The target is a carboxymuconolactone decarboxylase family protein from Streptomyces.

Target sequence: MTDRQRELIILRTAHRRGGSFVYDRHRAIAGSCGLDTRETAATAQALGEHPWADGELALLEASDALAAGEPLPQPLWDRLAGELPPEQLIELLILTGQCATMCATLGALHTPPDGGRTLSDGDSP

Starting antibody Fv, with each chain numbered sequentially: VH: QVQLKESGPGLVQPSQTLSLTCTVSGFLLARYNMNWVRQATGRGLEWMGGVWVDGKTKYNSALKSRLTITRDTSKSQVFLKMHSLQSEDTATYYCARLVDNKDEGRVLYSAWGQGTTVTVSS VL: DIQMTQSPASLSASLGETVTIECRASEDIDDSLAWYQQKPGKSPQLLIYNADFLYTGVPSRFSGSGSGTQYSLKINSLQSEDVASYFCQHGRTLPYTFGGGTKLELK

Predicted structure:
Amino acid sequence: MTDRQRELIILRTAHRRGGSFVYDRHRAIAGSCGLDTRETAATAQALGEHPWADGELALLEASDALAAGEPLPQPLWDRLAGELPPEQLIELLILTGQCATMCATLGALHTPPDGGRTLSDGDSP
Amino acid sequence: QVQLKESGPGLVQPSQTLSLTCTVSGFLLARYNMNWVRQATGRGLEWMGGVWVDGKTKYNSALKSRLTITRDTSKSQVFLKMHSLQSEDTATYYCARLVDNKDEGRVLYSAWGQGTTVTVSS
Amino acid sequence: DIQMTQSPASLSASLGETVTIECRASEDIDDSLAWYQQKPGKSPQLLIYNADFLYTGVPSRFSGSGSGTQYSLKINSLQSEDVASYFCQHGRTLPYTFGGGTKLELK
Repeated sequence: MTDRQRELIILRTAHRRGGSFVYDRHRAIAGSCGLDTRETAATAQALGEHPWADGELALLEASDALAAGEPLPQPLWDRLAGELPPEQLIELLILTGQCATMCATLGALHTPPDGGRTLSDGDSP
Repeated sequence: QVQLKESGPGLVQPSQTLSLTCTVSGFLLARYNMNWVRQATGRGLEWMGGVWVDGKTKYNSALKSRLTITRDTSKSQVFLKMHSLQSEDTATYYCARLVDNKDEGRVLYSAWGQGTTVTVSS
Repeated sequence: DIQMTQSPASLSASLGETVTIECRASEDIDDSLAWYQQKPGKSPQLLIYNADFLYTGVPSRFSGSGSGTQYSLKINSLQSEDVASYFCQHGRTLPYTFGGGTKLELK
């Protein structure tokens, strides 16, 4: 997957999981991953409020379902399984899980979202 | 890939009721606003109406008295029913996914169906 | 209702030329303007939204400009695949309305 695709998944998963530290950190580096300011803000909005490219919309919808702990709806599964190489589908699954785990861990440790004192330097997910 | 496919009769008689189905794939219908737009030969595109994410429907006032739009999200389908057809209703009918940016009050269509041509012969 | 007036209705141009299509709204639409391309026999496709934002995958030779009631679509270095009809659309208030279209042909 591209840096842009991974960043979209991370931002969306962190938003859906309420992981403010992860979200804010990745918002700060989103420009280096090929997202402009409008696109970055749109990851925290309802998906129908921005004209996402079709391939990106599928990744964002998958991030929403996986962040909720739910199976992918059949139409979305059919799209992703037919369009992504198996290794990218696995990468999507692992990345959303890793992001969700990081959000839960930092939440349990009461990590401030705005760059206050942290228990760890979260420069990497 | 995202696909929107309109289906319905190609030829109808005046005064009959038009029924169209838009079948979508590649995205979760329930999460997006869906509209119907038609294009008559020699005229521009005309917004007919739509169904929004919250289930509310909105219609062009010129068509409201004879137009019903519904959806079945479990089947990934949007429906159009229009009564009392006239020759002026001859057009290509599109379903389209509406992007509605509530913070900016701006809309656009990010995906369009292939269109289905309906001819009302007299 | 907001009326969208598009000009010219038709346009002939040569490969490599720069062309401009105009769109006027009957009242201020606050950059709530989209441009669509419709190739012969196909459905419309989004080119530009919010007056000047290029949709993903659209060639950079397309650009949008304008504000208030007056908007333009520019195509630099015209290519053969640009033969199409072009429509503007406001999304400010219901009903959403479209311009009458501009048919672009090669000379």

All structures and binding effects here are computed rather than measured.

## Light F53Y/T56I

In CDR-L2, light Phe53 rests against target Arg38, and light Thr56 against target Ala53. What does F53Y/T56I do to target engagement?

It probably strengthens it, and this becomes the best design so far. The tyrosine stays against Arg38, the isoleucine only grazes Ala53, and heavy Asn101 gains a hydrogen bond to target Glu49. Neither mutation can be credited alone.

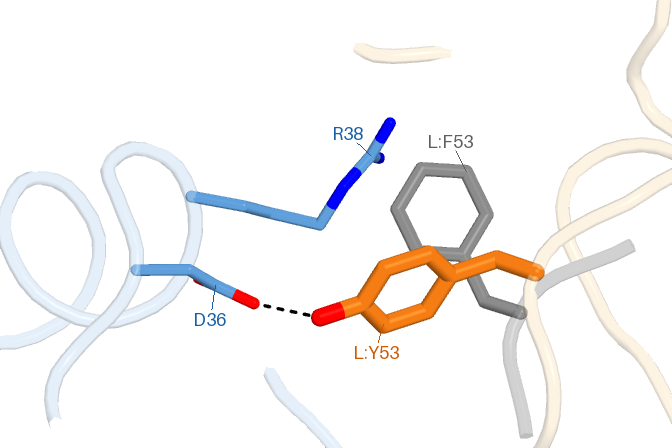
Light F53Y near target Asp36 and Arg38, with the old side chain gray, the new one orange and target residues blue. Here and below, any dashes link polar atoms that lie close in one sampled model; a bond that most other predictions lack is treated as absent in the text.

## Heavy R31Y/Y32A/D100M/N101H

Heavy Arg31 forms a salt bridge with target Asp64, while heavy Tyr32, Asp100 and Asn101 hydrogen-bond to target Glu61, Gly48 and Glu49, respectively. Would this variant beat the best design so far?

Probably not; it falls far short. No reliable complex emerges, so lost polar pairings are only a possible cause.

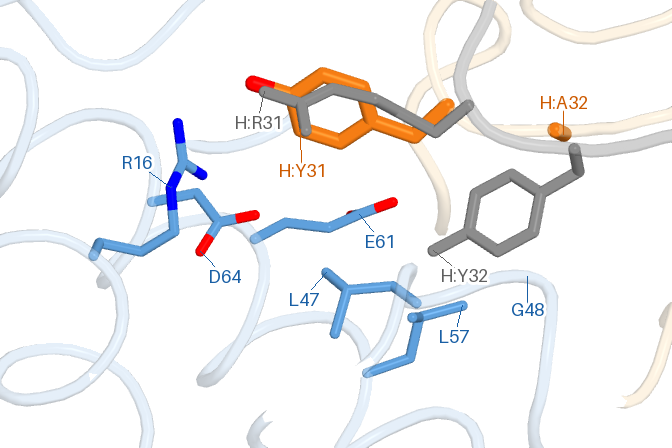
Heavy R31Y/Y32A near target Gly48, Glu61 and Asp64.

## Heavy V99P/D100I, light Y53S/I56M

Heavy Val99 and Asp100 line the target's Gly48–Pro51 loop; light Tyr53 meets target Arg38, and light Ile56 brushes target Ala53. Do these mutations make the antibody stickier?

No, it is predicted to be far less sticky, with no dependable binding geometry. Proline may distort the CDR-H3 backbone.

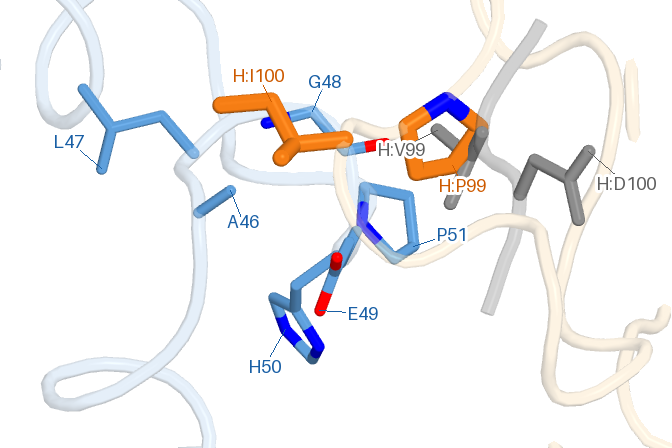
Heavy V99P/D100I, laid onto the earlier design's pose, near target Gly48 through Pro51.

## Heavy Y32H/V99D/N101Q, light Y53K

Heavy Tyr32, Val99 and Asn101 together cover target Leu47 through Pro51, and light Tyr53 touches target Arg38. What is the net effect of replacing them?

The prediction is a large loss in binding. The structure is uncertain, but aspartate near target Glu49 and lysine near Arg38 could both be repelled.

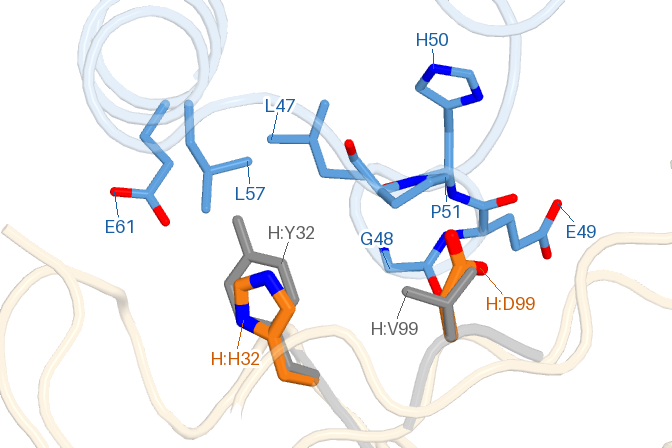
Heavy Y32H/V99D, laid onto the earlier design's pose, near target Glu49, Pro51 and Glu61.

## Heavy R31H/R97M/V99H/R106H

Heavy Arg31 pairs with target Asp64, heavy Arg97 skims target Asp54, and heavy Val99 and Arg106 both contact target Glu49. Is this variant likely to strengthen binding?

No, it probably weakens it greatly. The antibody cannot be placed with confidence, though removing arginines beside acidic residues may be costly.

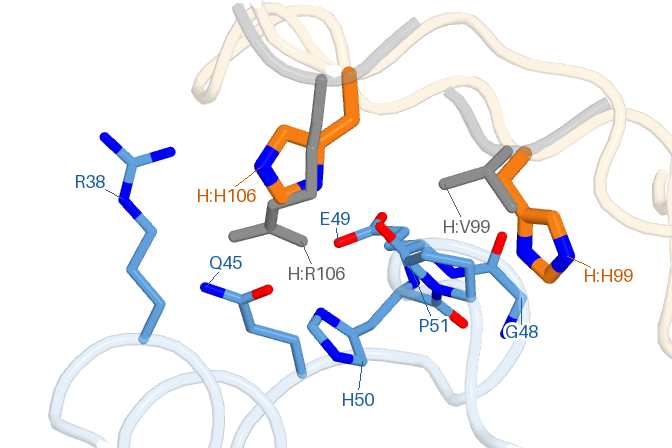
Heavy V99H/R106H near target Arg38, Gln45 and Glu49.

## Heavy R97G/V99L/N101R/L108I

Heavy Arg97 lightly touches target Asp54, heavy Asn101 bonds to target Gln45 and Glu49, and heavy Val99 and Leu108 lean on target Pro51. How should engagement respond?

It is expected to be much weaker. There is no trustworthy structure to explain why, but glycine might loosen the base of CDR-H3.

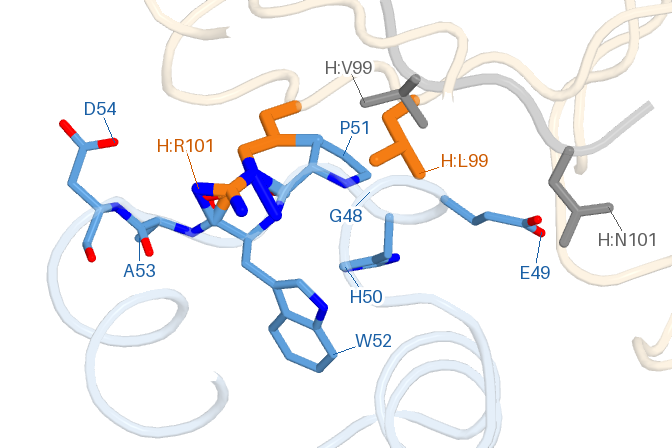
Heavy V99L/N101R near target Glu49, His50 and Pro51.

## Heavy D100F/R106Q

Heavy Asp100 bonds backbone to backbone with target Gly48, and heavy Arg106 hydrogen-bonds to target Gln45 and Glu49. If built, would this variant outdo the best design so far?

Probably not, by a wide margin. Phenylalanine keeps the backbone bond, but glutamine finds no lasting partner, and heavy Leu28 loses its bond to target Glu61. The lost hydrogen bonds may outweigh the new ones formed elsewhere.

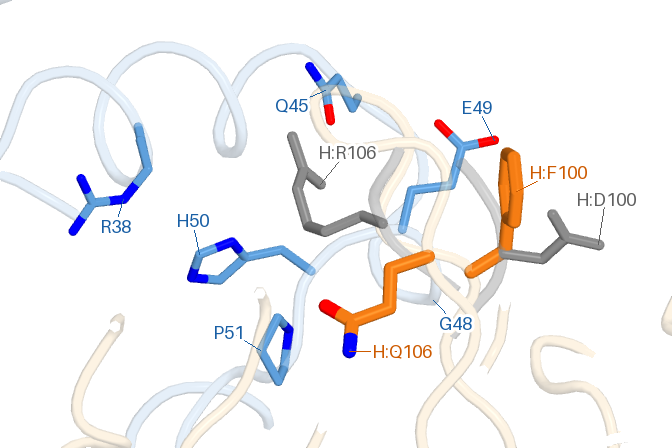
Heavy D100F/R106Q near target Gln45, Gly48 and Glu49.

## Heavy Y32L/V99F/E104G/R106Y

Heavy Tyr32 bonds to target Glu61, heavy Val99 lies along target Glu49–Pro51, and heavy Glu104 and Arg106 bond to target Gln45. Is this variant stickier?

No, it is modelled as much less sticky. Phenylalanine still covers Pro51, but the other replacements make little contact, suggesting that packing cannot repay the missing hydrogen bonds.

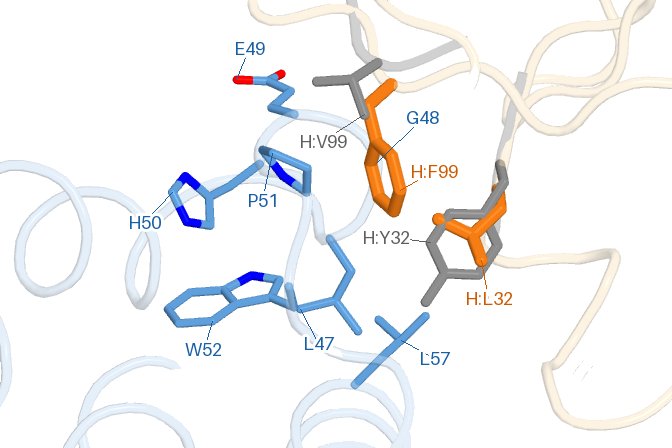
Heavy Y32L/V99F near target Gly48, Pro51 and Leu57.

## Heavy Y32N/L98A, light Y49W/I56T

Heavy Tyr32 bonds to target Glu61 and rests on target Leu47, Gly48 and Leu57. Light Tyr49, in the framework, meets target Pro51, while heavy Leu98 and light Ile56 graze target Gly48 and Ala53. Where do these mutations leave binding overall?

They bring a predicted net gain and are carried forward. Asparagine keeps the Glu61 bond, tryptophan spans target Arg38, His50 and Pro51, and the restored threonine settles against Ala53. The broader tryptophan ring plausibly helps, though its contribution is not isolated.

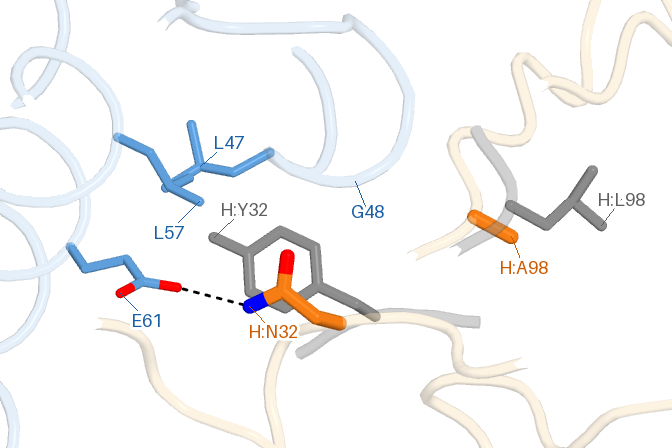
Heavy Y32N/L98A near target Gly48, Leu57 and Glu61.

## Heavy D103G

Heavy Asp103, in CDR-H3, sits near target Glu49, another negative charge. Is glycine likely to improve binding?

No, it is probably neutral, and is not kept. The repulsion disappears, but so does the salt bridge from heavy Glu104 to target Arg38, perhaps cancelling the benefit.

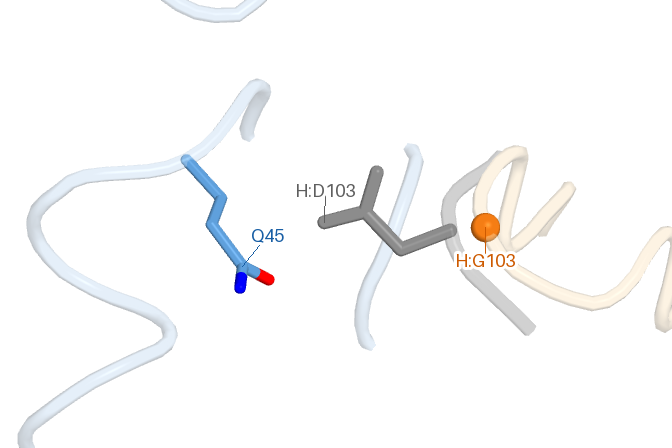
Heavy D103G with target Gln45.

## Heavy L28Y/L108I

Heavy Leu28 nestles among target Glu61, Pro73, Pro75 and Leu76, while heavy Leu108 touches target Pro51. What happens to engagement when both change?

It probably becomes far weaker. Isoleucine still reaches Pro51, but tyrosine retains only a faint touch on Glu61, suggesting that its ring fits this patch poorly.

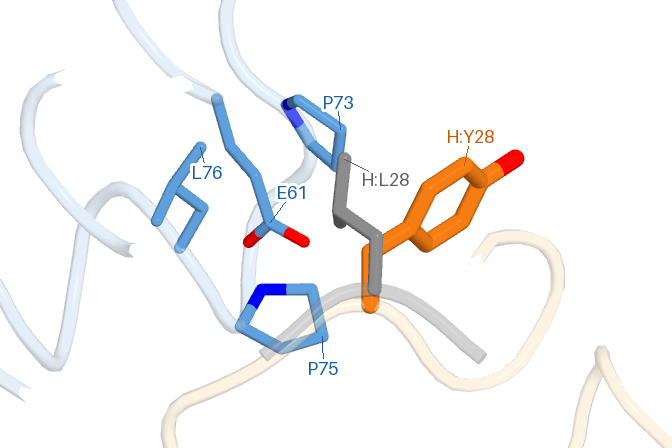
Heavy L28Y near target Glu61, Pro73, Pro75 and Leu76.

## Heavy R31S

Heavy Arg31, in CDR-H1, now lies near the similarly charged target Arg16. Would serine here beat the best design so far?

Most likely, yes, and it is kept. Serine hydrogen-bonds to target Glu61, while its backbone and heavy Asn33 both bond to the backbone of target Gly48. A small polar residue probably relieves repulsion and lets the loop settle closer.

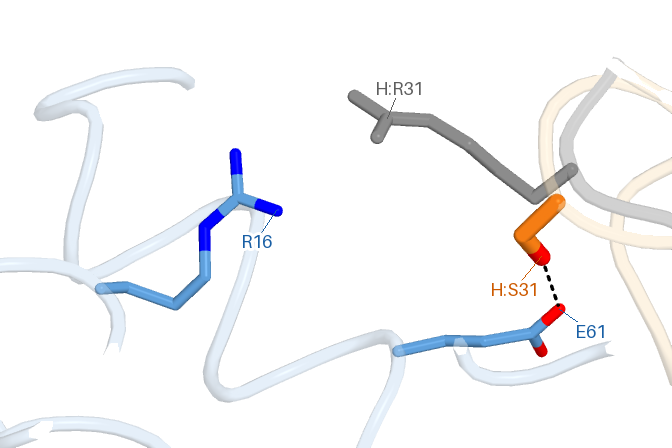
Heavy R31S near target Arg16 and Glu61.

## Heavy F27L/N33F/S110V, light Y53W

Heavy Phe27 brushes target Leu57 and Glu61, and heavy Ser110 skims target Pro51. Heavy Asn33 and light Tyr53 hydrogen-bond to target Gly48 and Arg38, respectively. Do the replacements add stickiness?

No, the variant is predicted to be less sticky. Valine packs against Pro51, but both hydrogen bonds vanish, along with those of heavy Ser31, which may explain the decline.

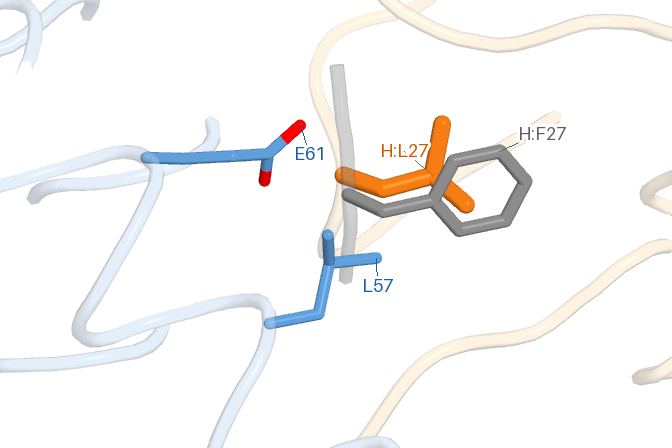
Heavy F27L near target Leu57 and Glu61.

## Heavy F27L/S31R/N32G, light Y53F

Heavy Phe27 grazes target Glu61, heavy Ser31 and Asn32 bond to it, and light Tyr53 bonds to target Arg38. What is the net effect on binding?

A large loss is computed. Leucine packs more closely, but those hydrogen bonds are gone. The returning arginine pairs with target Asp64 yet approaches target Arg12 and Arg16, probably adding repulsion.

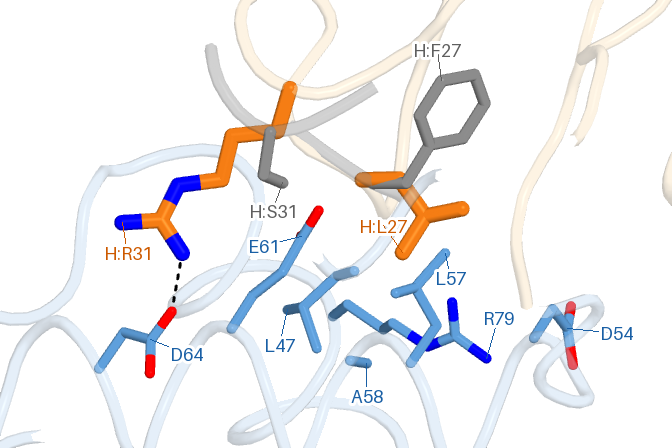
Heavy F27L/S31R near target Leu57, Glu61 and Asp64.

## Heavy F27E/L28R/V99L, light W49V

Heavy Phe27 borders target Glu61, heavy Leu28 occupies the patch around target Pro73, and heavy Val99 and light Trp49 press on target His50 and Pro51. Are these mutations likely to tighten binding?

No, they probably weaken it sharply. No convincing complex is found, but charged replacements in CDR-H1 and loss of the tryptophan ring could both disrupt packing.

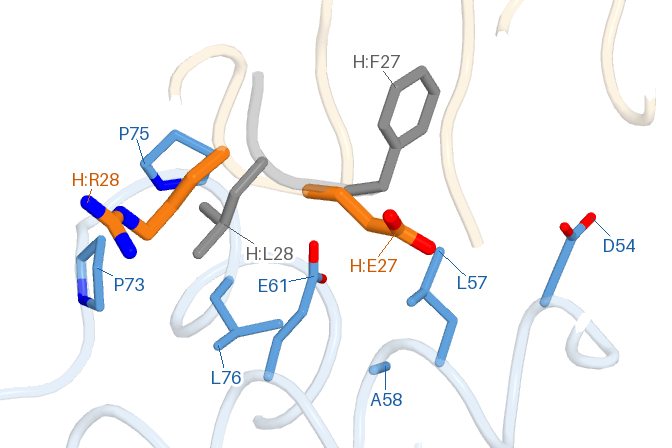
Heavy F27E/L28R, laid onto the earlier design's pose, near target Glu61, Pro73 and Leu76.

## What this target wants

The best design overall carries heavy R31S/Y32N/L98A and light Y49W/F53Y. It has a confidently modelled interface and is predicted to bind far better than the start.

Final sequence: VH: QVQLKESGPGLVQPSQTLSLTCTVSGFLLASNNMNWVRQATGRGLEWMGGVWVDGKTKYNSALKSRLTITRDTSKSQVFLKMHSLQSEDTATYYCARAVDNKDEGRVLYSAWGQGTTVTVSS VL: DIQMTQSPASLSASLGETVTIECRASEDIDDSLAWYQQKPGKSPQLLIWNADYLYTGVPSRFSGSGSGTQYSLKINSLQSEDVASYFCQHGRTLPYTFGGGTKLELK

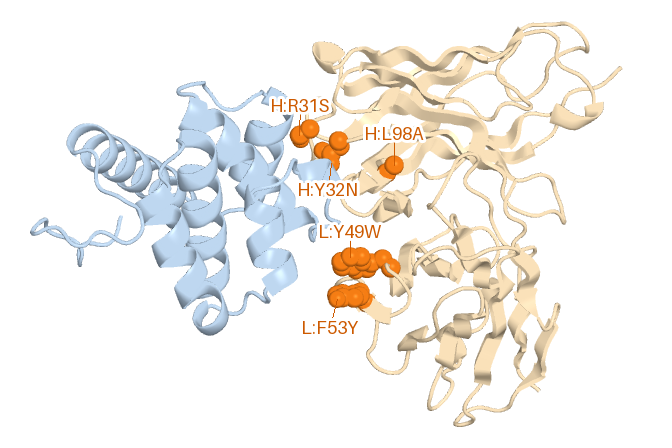
The final complex, with the target pale blue, the antibody pale orange and side chains that differ from the start as orange spheres.

The predictions favor leucine at heavy 28 against target Pro73, Pro75 and Leu76, and small polar residues at heavy 31–33 that hydrogen-bond to target Glu61 and Gly48. Around target Arg38, His50 and Pro51, they favor compact heavy Val99 alongside aromatic light Trp49 and Tyr53, the latter also hydrogen-bonding to Arg38. Heavy Arg97 and Glu104 supply salt bridges to target Asp54 and Arg38.

They argue against positive charge at heavy 31, bulky or charged residues at heavy 28, and trading hydrogen bonds for hydrophobic bulk. Of these preferences, only serine over arginine at heavy 31 is tested alone; the rest are inferred from contacts and combined mutations.